# Substitutions in a nanobody designed against a PknH-like domain

The target is a PknH-like extracellular domain-containing protein from Streptomyces.

Target sequence: MRWRPISDPVTQPLDQDFGLNECVSVPGALVWQQQGFISARQTPAVQDTLSFPDEASARAAYRGVVDAMKGCAVKSRALQKQYGLLQDAEVRRTADISDTANGSAWMRSWNGVQGFSAPGDQTNHVYAVRHGRVLALLHFDEWAAKAAPSYDLRGDAAVLRTLGAQLAG

Starting nanobody, numbered sequentially along the chain: QVQLVETGGGLVQPGGSLRLSCTASGFIFLFFNTTWYRQAPGKQRELVAVIYPGSSLANYTDSVRGRFTISRDNTKNMVYLQMNSLKPEDTAVYYCNVGNLGSWGQGTQVTVSS

Folding the sequences together gives this model.
């Protein structure tokens, strides 16, 4: 794995909706656990793990994430318009699983701010996995770098299975 | 309206200190990691520091570790970068970034020169 944890996970009660991004709000979680990661290339990643009152609530939350991500490109482009940026945001579902856990992966993409940001694509990667009463959300950004390969999306299903195994115990 | 604004840059002598602030209006970023990046003329953008909201722990690139401190105030939607023992190599435009939103401010210039 290219990422290492910066600490043990931190757990706290949650008394409000969890906000993943401009597209997705997750209601109904009682507990929020977070673990931060850093890669050898200095890319930070975050895993947020949400615990729900029951499995039905977690299933509804997972479905809500999948549904919200379907409209996410439109919402992201609207946010770009609000800031006067090029409206080029795209969202692609890159993997899904349903055999041992429910899981989905997405890549979001856009260019940086025109005129002074580093050139090249910027991507945001999101993984959502539900097992039992728990929903895990792993997410990070990548930038195209001249000397480095792009993030390999072919591994996305394996990431979902790894997260599912971690949640199963 | 959501807007990221960096402030606190300026001209300082080697060995001096500056404190940068990143504020967001119209948005609460309680759940998001927040990062400081910098870009010097003719160079690629590089990570300086990241703070993880759940743990309040931070990570730093090696060239600033021990000299810079990132911190956040969730009640004010502010993230800070305290820069001590500044060197000419720290000269750059400094940007804050909220990763999950893909949002950048316009940056604040830091110039370290005698």
């Amino acid at each position: 794995m290219r990422w290492r944890p910066i600490s043990d996970p931190v757990t706290q009660p949650l008394d409000q909706d969890f906000g993943l991004n401009e597209c997705v709000s997750v209601p109904g979680a009682l507990v929020w656990q977070q673990q931060g990661f850093i890669s050898a290339r200095q890319t930070p990643a975050v895993q947020d793990t949400l615990s729900f009152p029951d499995e039905a609530s977690a299933r509804a939350a997972y479905r809500g994430v999948v549904d919200a991500m379907k409209g996410c490109a439109v919402k992201s482009r609207a946010l770009q318009k609000q800031y006067g940026l090029l409206q080029d945001a795209e969202v692609r579902r890159t993997a899904d699983i349903s055999d041992t856990a429910n899981g989905s992966a997405w890549m979001r993409s856009w260019n940086g701010v025109q005129g002074f940001s580093a050139p090249g694509d910027q991507t945001n990667h999101v993984y959502a996995v539900r097992h039992g009463r728990v929903l895990a959300l792993l997410h990070f950004d990548e930038w195209a770098a001249k000397a480095a390969p792009s993030y390999d999306l072919r591994g996305d299903a394996a990431v979902l299975r790894t997260l599912g195994a971690q949640l199963a115990g | 309206q959501v807007q990221l604004v960096e402030t606190g840059g300026g001209l300082v002598q080697p060995g001096g200190s500056l404190r940068l602030s990143c504020t967001a209006s119209g948005f609460i970023f309680l759940f998001f990691n927040t990062t400081w990046y910098r870009q010097a003329p003719g160079k690629q953008r590089e990570l300086v520091a990241v703070i993880y909201p759940g743990s309040s722990l931070a990570n730093y690139t090696d060239s600033v570790r021990g000299r810079f401190t990132i911190s956040r105030d969730n009640t004010k939607n502010m993230v800070y970068l305290q820069m001590n023992s500044l060197k000419p190599e720290d000269t750059a435009v400094y940007y804050c970034n909220v990763g999950n939103l893909g949002s950048w401010g316009q940056g604040t210039q830091v110039t370290v020169s005698s």

All structures and binding effects described here come from computational prediction, not experiment.

## F31Y

F31Y brings a large decline in predicted affinity from the starting design, which remains the incumbent. In CDR1, F31 packs against target L14, Q16, D17, F18, G19 and W32. The mutant yields no reliable pose, so the cause is uncertain, but this partly hydrophobic site may not accommodate an added hydroxyl.

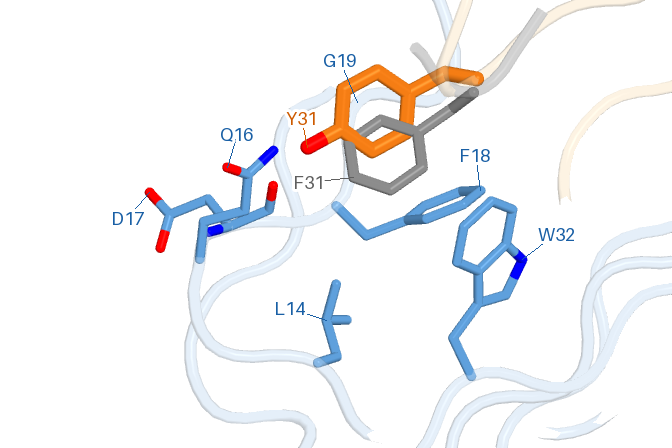
F31Y laid onto the incumbent's pose near target L14, F18 and W32, with the old side chain gray, the new one orange and target residues blue. These views use one predicted model apiece and draw its polar contacts as dashes; only those that persist from model to model count as bonds in the text.

## F31N

Predicted affinity for F31N drops sharply. Where phenylalanine fills the site, the smaller, polar asparagine only grazes target G19 and W32. Binder G54 and W104 also lose their hydrogen bonds to target Q34 and Q122, suggesting that the ring helps seat the wider interface.

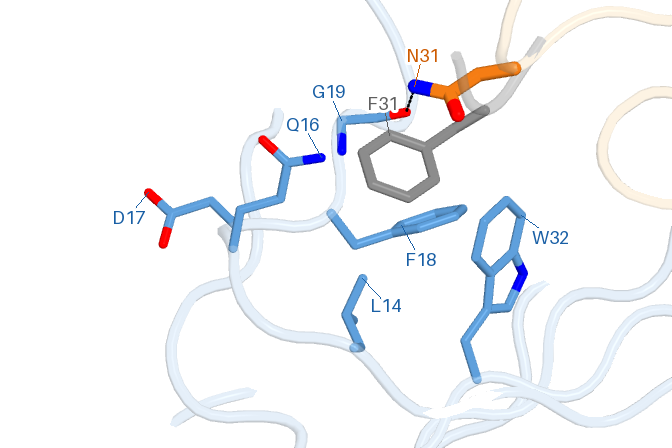
F31N beside target L14, F18, G19 and W32.

## S55W

The S55W mutant is predicted to bind far less tightly than the incumbent. S55, in CDR2, rests against target V10, whereas the mutant cannot be placed with confidence. Tryptophan may be too bulky for this edge of the interface.

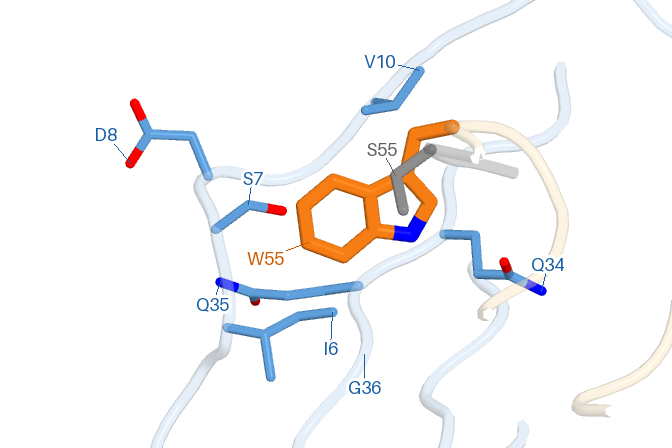
S55W laid onto the incumbent's pose near target I6, S7, V10 and Q34.

## G102D

Against the incumbent, G102D is probably a much weaker binder. G102, in CDR3, makes only glancing contact with target W110 and Q122, and no dependable pose emerges with aspartate. A negative charge may be unwelcome here, with target D88 nearby.

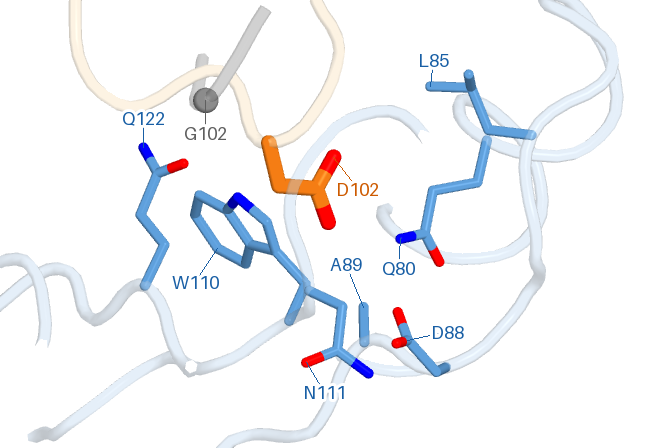
G102D laid onto the incumbent's pose near target D88, W110 and Q122.

## G54D

The modelled effect of G54D on binding is strongly detrimental. The backbone of G54, in CDR2, hydrogen-bonds to target Q34. The mutant adopts a different pose in which D54 has no consistent target contact, perhaps because a carboxylate is hard to accommodate so close to the target strand.

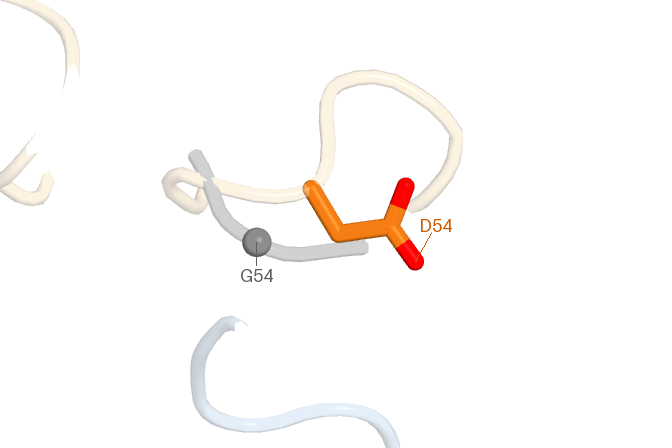
G54D with the old binder laid onto the new pose, where no target residue is close enough to be drawn.

## S55N

For S55N, the computed change in binding is a large decrease. The nanobody docks differently, and serine's contact with target V10 gives way to hydrogen bonds from N55 to the backbone of target D17 and G19. These belong to another arrangement and apparently do not compensate; why this modest substitution displaces the binder is unclear.

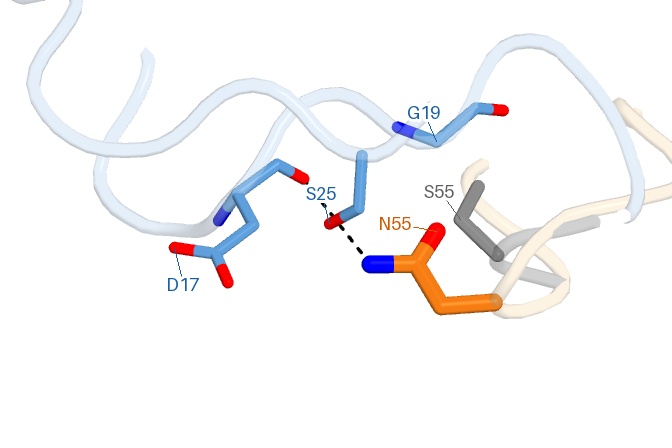
S55N with the old binder laid onto the new pose, near target D17, G19 and S25.

## Y52A

Y52A shows a steep decline from the incumbent in predicted affinity. Y52, in CDR2, packs against target I6, G36, P44 and V46 and hydrogen-bonds to the backbone of target F37. The mutant has no reliable pose, plausibly because a methyl group leaves this nonpolar patch uncovered.

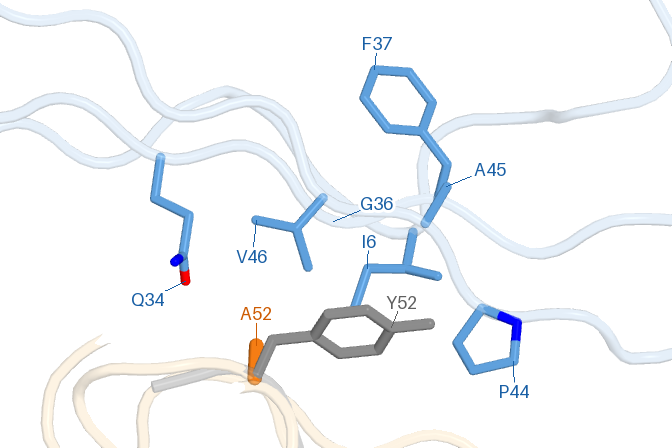
Y52A laid onto the incumbent's pose near target I6, G36, F37, P44 and V46.

## N100V

Predicted affinity falls a long way with N100V. In CDR3, N100 hydrogen-bonds to target H139 and the backbone of target L20, while its own backbone bonds to target R108. Valine cannot form side-chain hydrogen bonds, which probably explains why the model settles on no convincing complex.

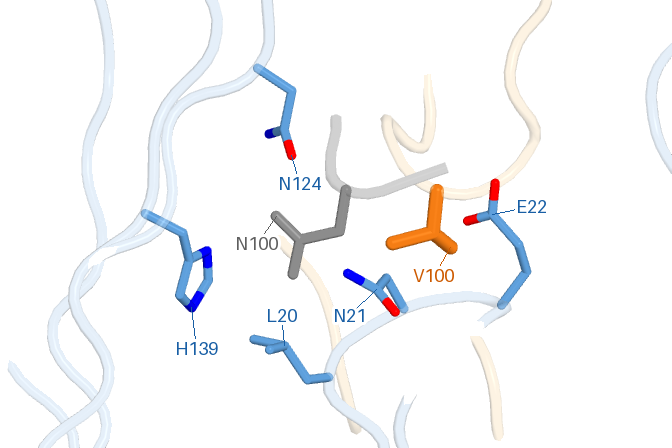
N100V laid onto the incumbent's pose near target L20, N124 and H139.

## Y52F

The Y52F mutant is predicted to bind more tightly and becomes the incumbent. Phenylalanine gives up the hydrogen bond to target F37 but keeps the packing on target I6, G36, P44 and V46. Elsewhere, binder N100 gains hydrogen bonds to target N124 and, through its backbone, D141. Taken with Y52A, this suggests that the ring is what matters, and that the hydroxyl's bond may not repay the cost of burying it.

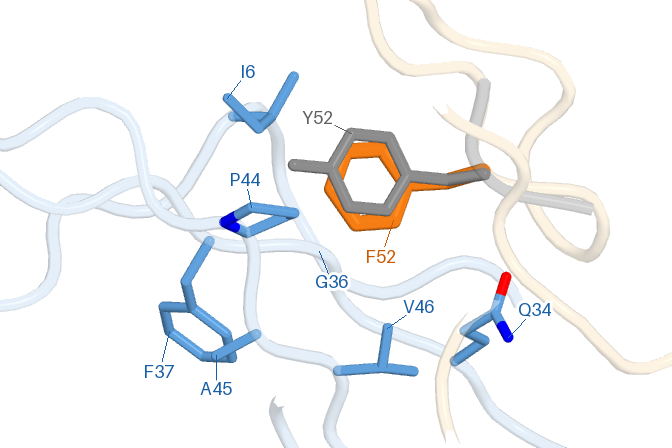
Y52F beside target I6, G36, F37, P44 and V46.

## F32H

F32H is probably about as good a binder as the Y52F incumbent, and is not carried forward. F32, in CDR1, packs on target G19 and L20; histidine keeps the L20 packing and hydrogen-bonds to the backbone of both. Binder L57 and N59 gain contacts with target I6 and Q42, while binder F31, G54 and S55 lose theirs with target D17, Q12 and V10. The gains and losses appear to cancel.

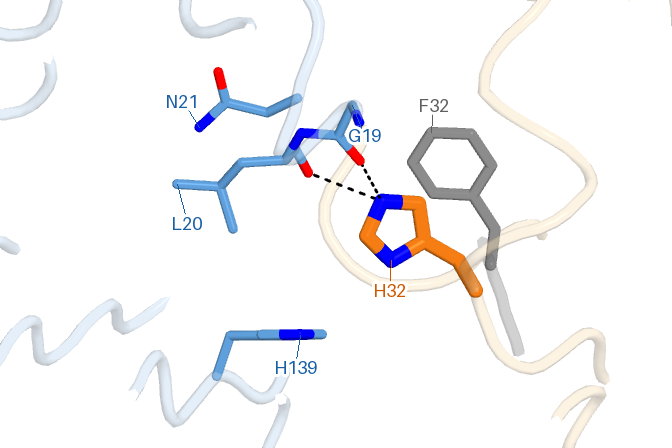
F32H beside target G19, L20, N21 and H139.

## G54A

The modelled effect of G54A is favorable, making Y52F/G54A the incumbent. In the previous incumbent, the G54 backbone hydrogen-bonds to target Q12 and Q34. Alanine keeps the Q34 bond and adds packing on target V10, W32 and Q34, although binder S55 and Q44 lose contact with target V10 and K146. A methyl group seems to fill a small space that does not suit the larger, charged aspartate.

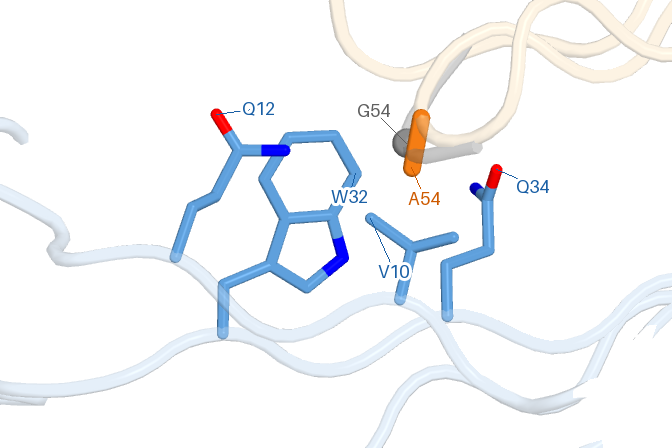
G54A beside target V10, Q12, W32 and Q34.

## F31S/G102L

For F31S/G102L, the computed change in binding is a decrease. S31 touches target F18 and hydrogen-bonds to target G19 and Q34, but lacks the ring's packing on target L14, Q16, D17 and W32. Where G102 brushes target W110, V113 and Q114, L102 packs on target S76, Q80 and W110 and forms a backbone hydrogen bond to target E22. Losing the ring may outweigh these gains, though the two substitutions cannot be separated.

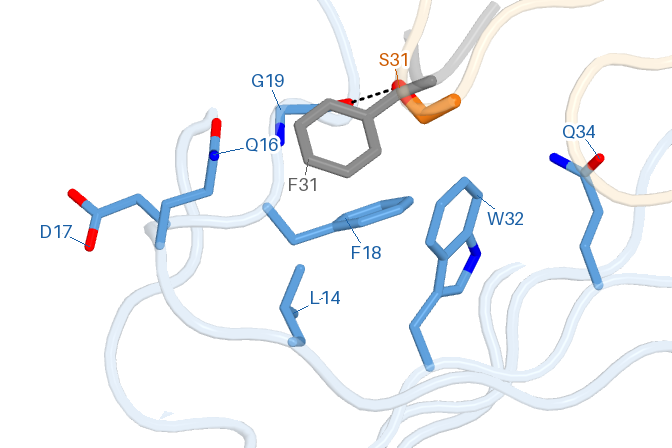
The F31S substitution beside target L14, F18, G19, W32 and Q34.

## F52R

F52R brings a large decline from the incumbent in predicted affinity. F52 covers target I6, G36, P44 and V46, and with arginine no trustworthy pose is found. Size alone is apparently insufficient, since a flexible, charged side chain is a poor match for this nonpolar surface.

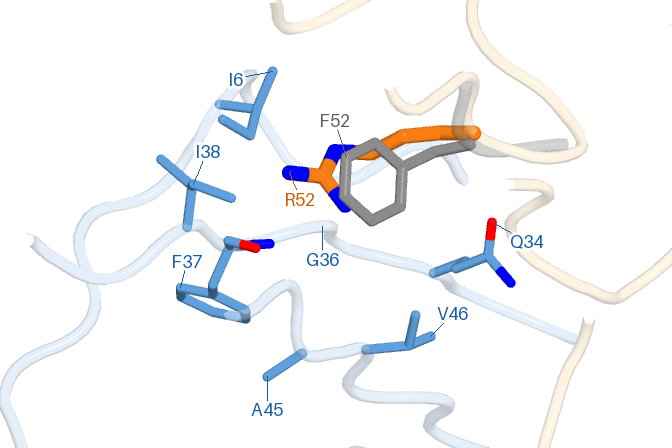
F52R laid onto the incumbent's pose near target I6, G36, I38 and V46.

## N33S

Predicted affinity for N33S goes down sharply. N33, in CDR1, packs on target V46, whereas serine hydrogen-bonds to target D141 through both side chain and backbone in a shifted pose. Binder V2, L30 and R45 lose their contacts with target Y83, W32 and W143. The shorter side chain may be unable to maintain the V46 contact that helps hold the original orientation.

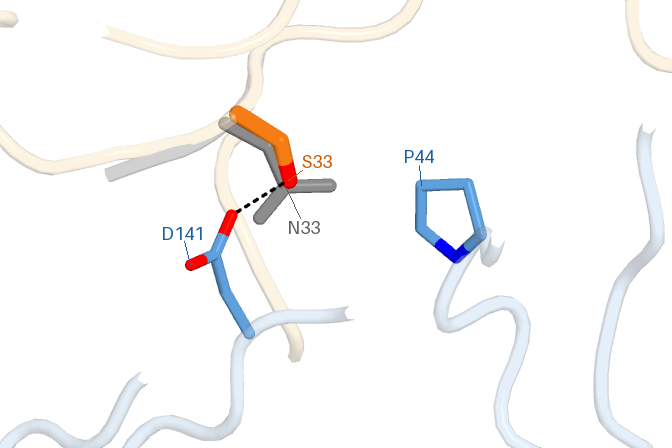
N33S with the old binder laid onto the new pose, near target P44 and D141.

## L30R/N33Y

The L30R/N33Y mutant is predicted to bind more tightly than the incumbent and replaces it, carrying Y52F and G54A along. In CDR1, L30's packing on target W32 is exchanged for hydrogen bonds from R30 to target Q12 and Q16. Y33 keeps the contact with target V46 and extends it to P44. Arginine is a good donor for glutamine side chains and an aromatic ring stacks well on proline, but neither substitution can be credited alone.

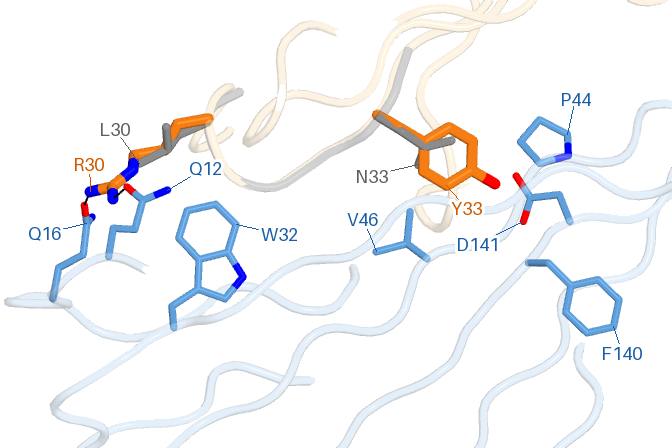
L30R/N33Y beside target Q12, Q16, W32, P44 and V46.

## R30T/S55N

Against the new incumbent, R30T/S55N is probably the weaker binder. T30 lacks arginine's hydrogen bonds to target Q12 and Q16 and only skims target Q16 and W32. N55 packs on target V10, which S55 now scarcely reaches. Binder P53 gains contact with target W32, and binder N59 loses its hydrogen bond to target R4. Threonine's short reach is a plausible cause, but S55N was also unfavorable alone in the starting design.

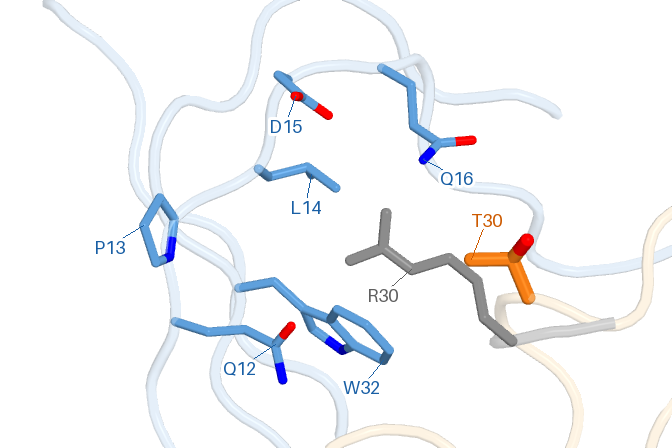
The R30T substitution beside target Q12, Q16 and W32.

## R30L/F31I

The modelled effect of R30L/F31I is strongly detrimental. L30 makes no lasting target contact, so the bonds to target Q12 and Q16 disappear. I31 keeps target F18, G19 and W32 but not L14, Q16 or D17. The pose shifts: binder Y33 gains a hydrogen bond to target D141, while binder V2 leaves target Q114 and binder N59 leaves target R4 and I38. Both substitutions withdraw contacts from the target loop around Q16, which may loosen the seating of CDR1.

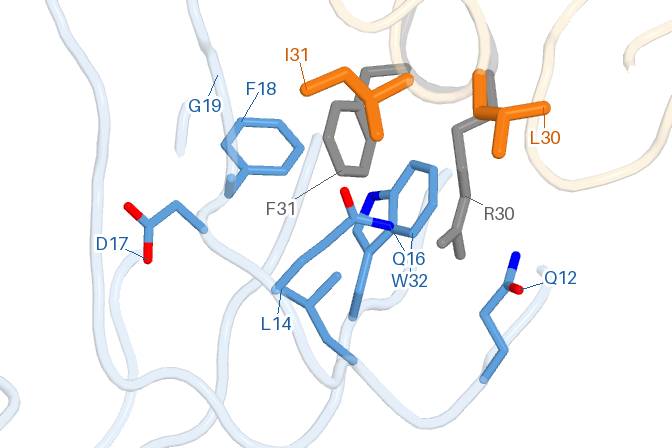
R30L/F31I beside target Q12, L14, Q16, F18 and W32.

## The L30R/N33Y/Y52F/G54A design

The best design overall is L30R/N33Y/Y52F/G54A, which has a confidently modelled interface and is predicted to bind far better than the start.

Final sequence: QVQLVETGGGLVQPGGSLRLSCTASGFIFRFFYTTWYRQAPGKQRELVAVIFPASSLANYTDSVRGRFTISRDNTKNMVYLQMNSLKPEDTAVYYCNVGNLGSWGQGTQVTVSS

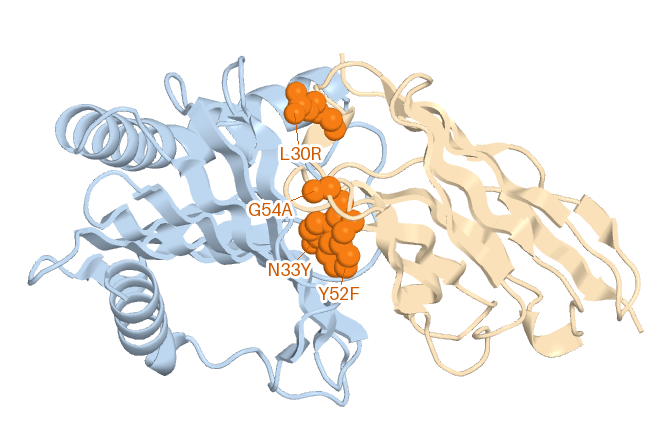
The final complex, with the target pale blue, the binder pale orange and the side chains that differ from the start as orange spheres.

## What the predictions favor against this target

The predictions favor phenylalanine at binder positions 31 and 52, the first against target L14, F18 and W32, the second over target I6, G36, P44 and V46. At both, it outperforms tyrosine, and every mutant with a non-aromatic replacement fares worse. Binder position 100 appears to need a hydrogen-bonding side chain such as asparagine, and position 54 favors a small alanine against target V10 and Q34. R30, reaching target Q12 and Q16, and Y33, covering target P44 and V46, are supported as a pair. Position 32 accepts phenylalanine or histidine.

Serine at binder position 55 and glycine at 102 are best retained. So, presumably, are the untested framework contacts, including binder Q1 and V2 with target Y83 and binder W104 with target F116, Q122 and W143.

The predictions disfavor aspartate at binder positions 54 and 102, arginine at 52, tryptophan or asparagine at 55, serine at 33 and valine at 100. They also argue against pursuing new hydrogen bonds at the expense of established packing or the overall pose.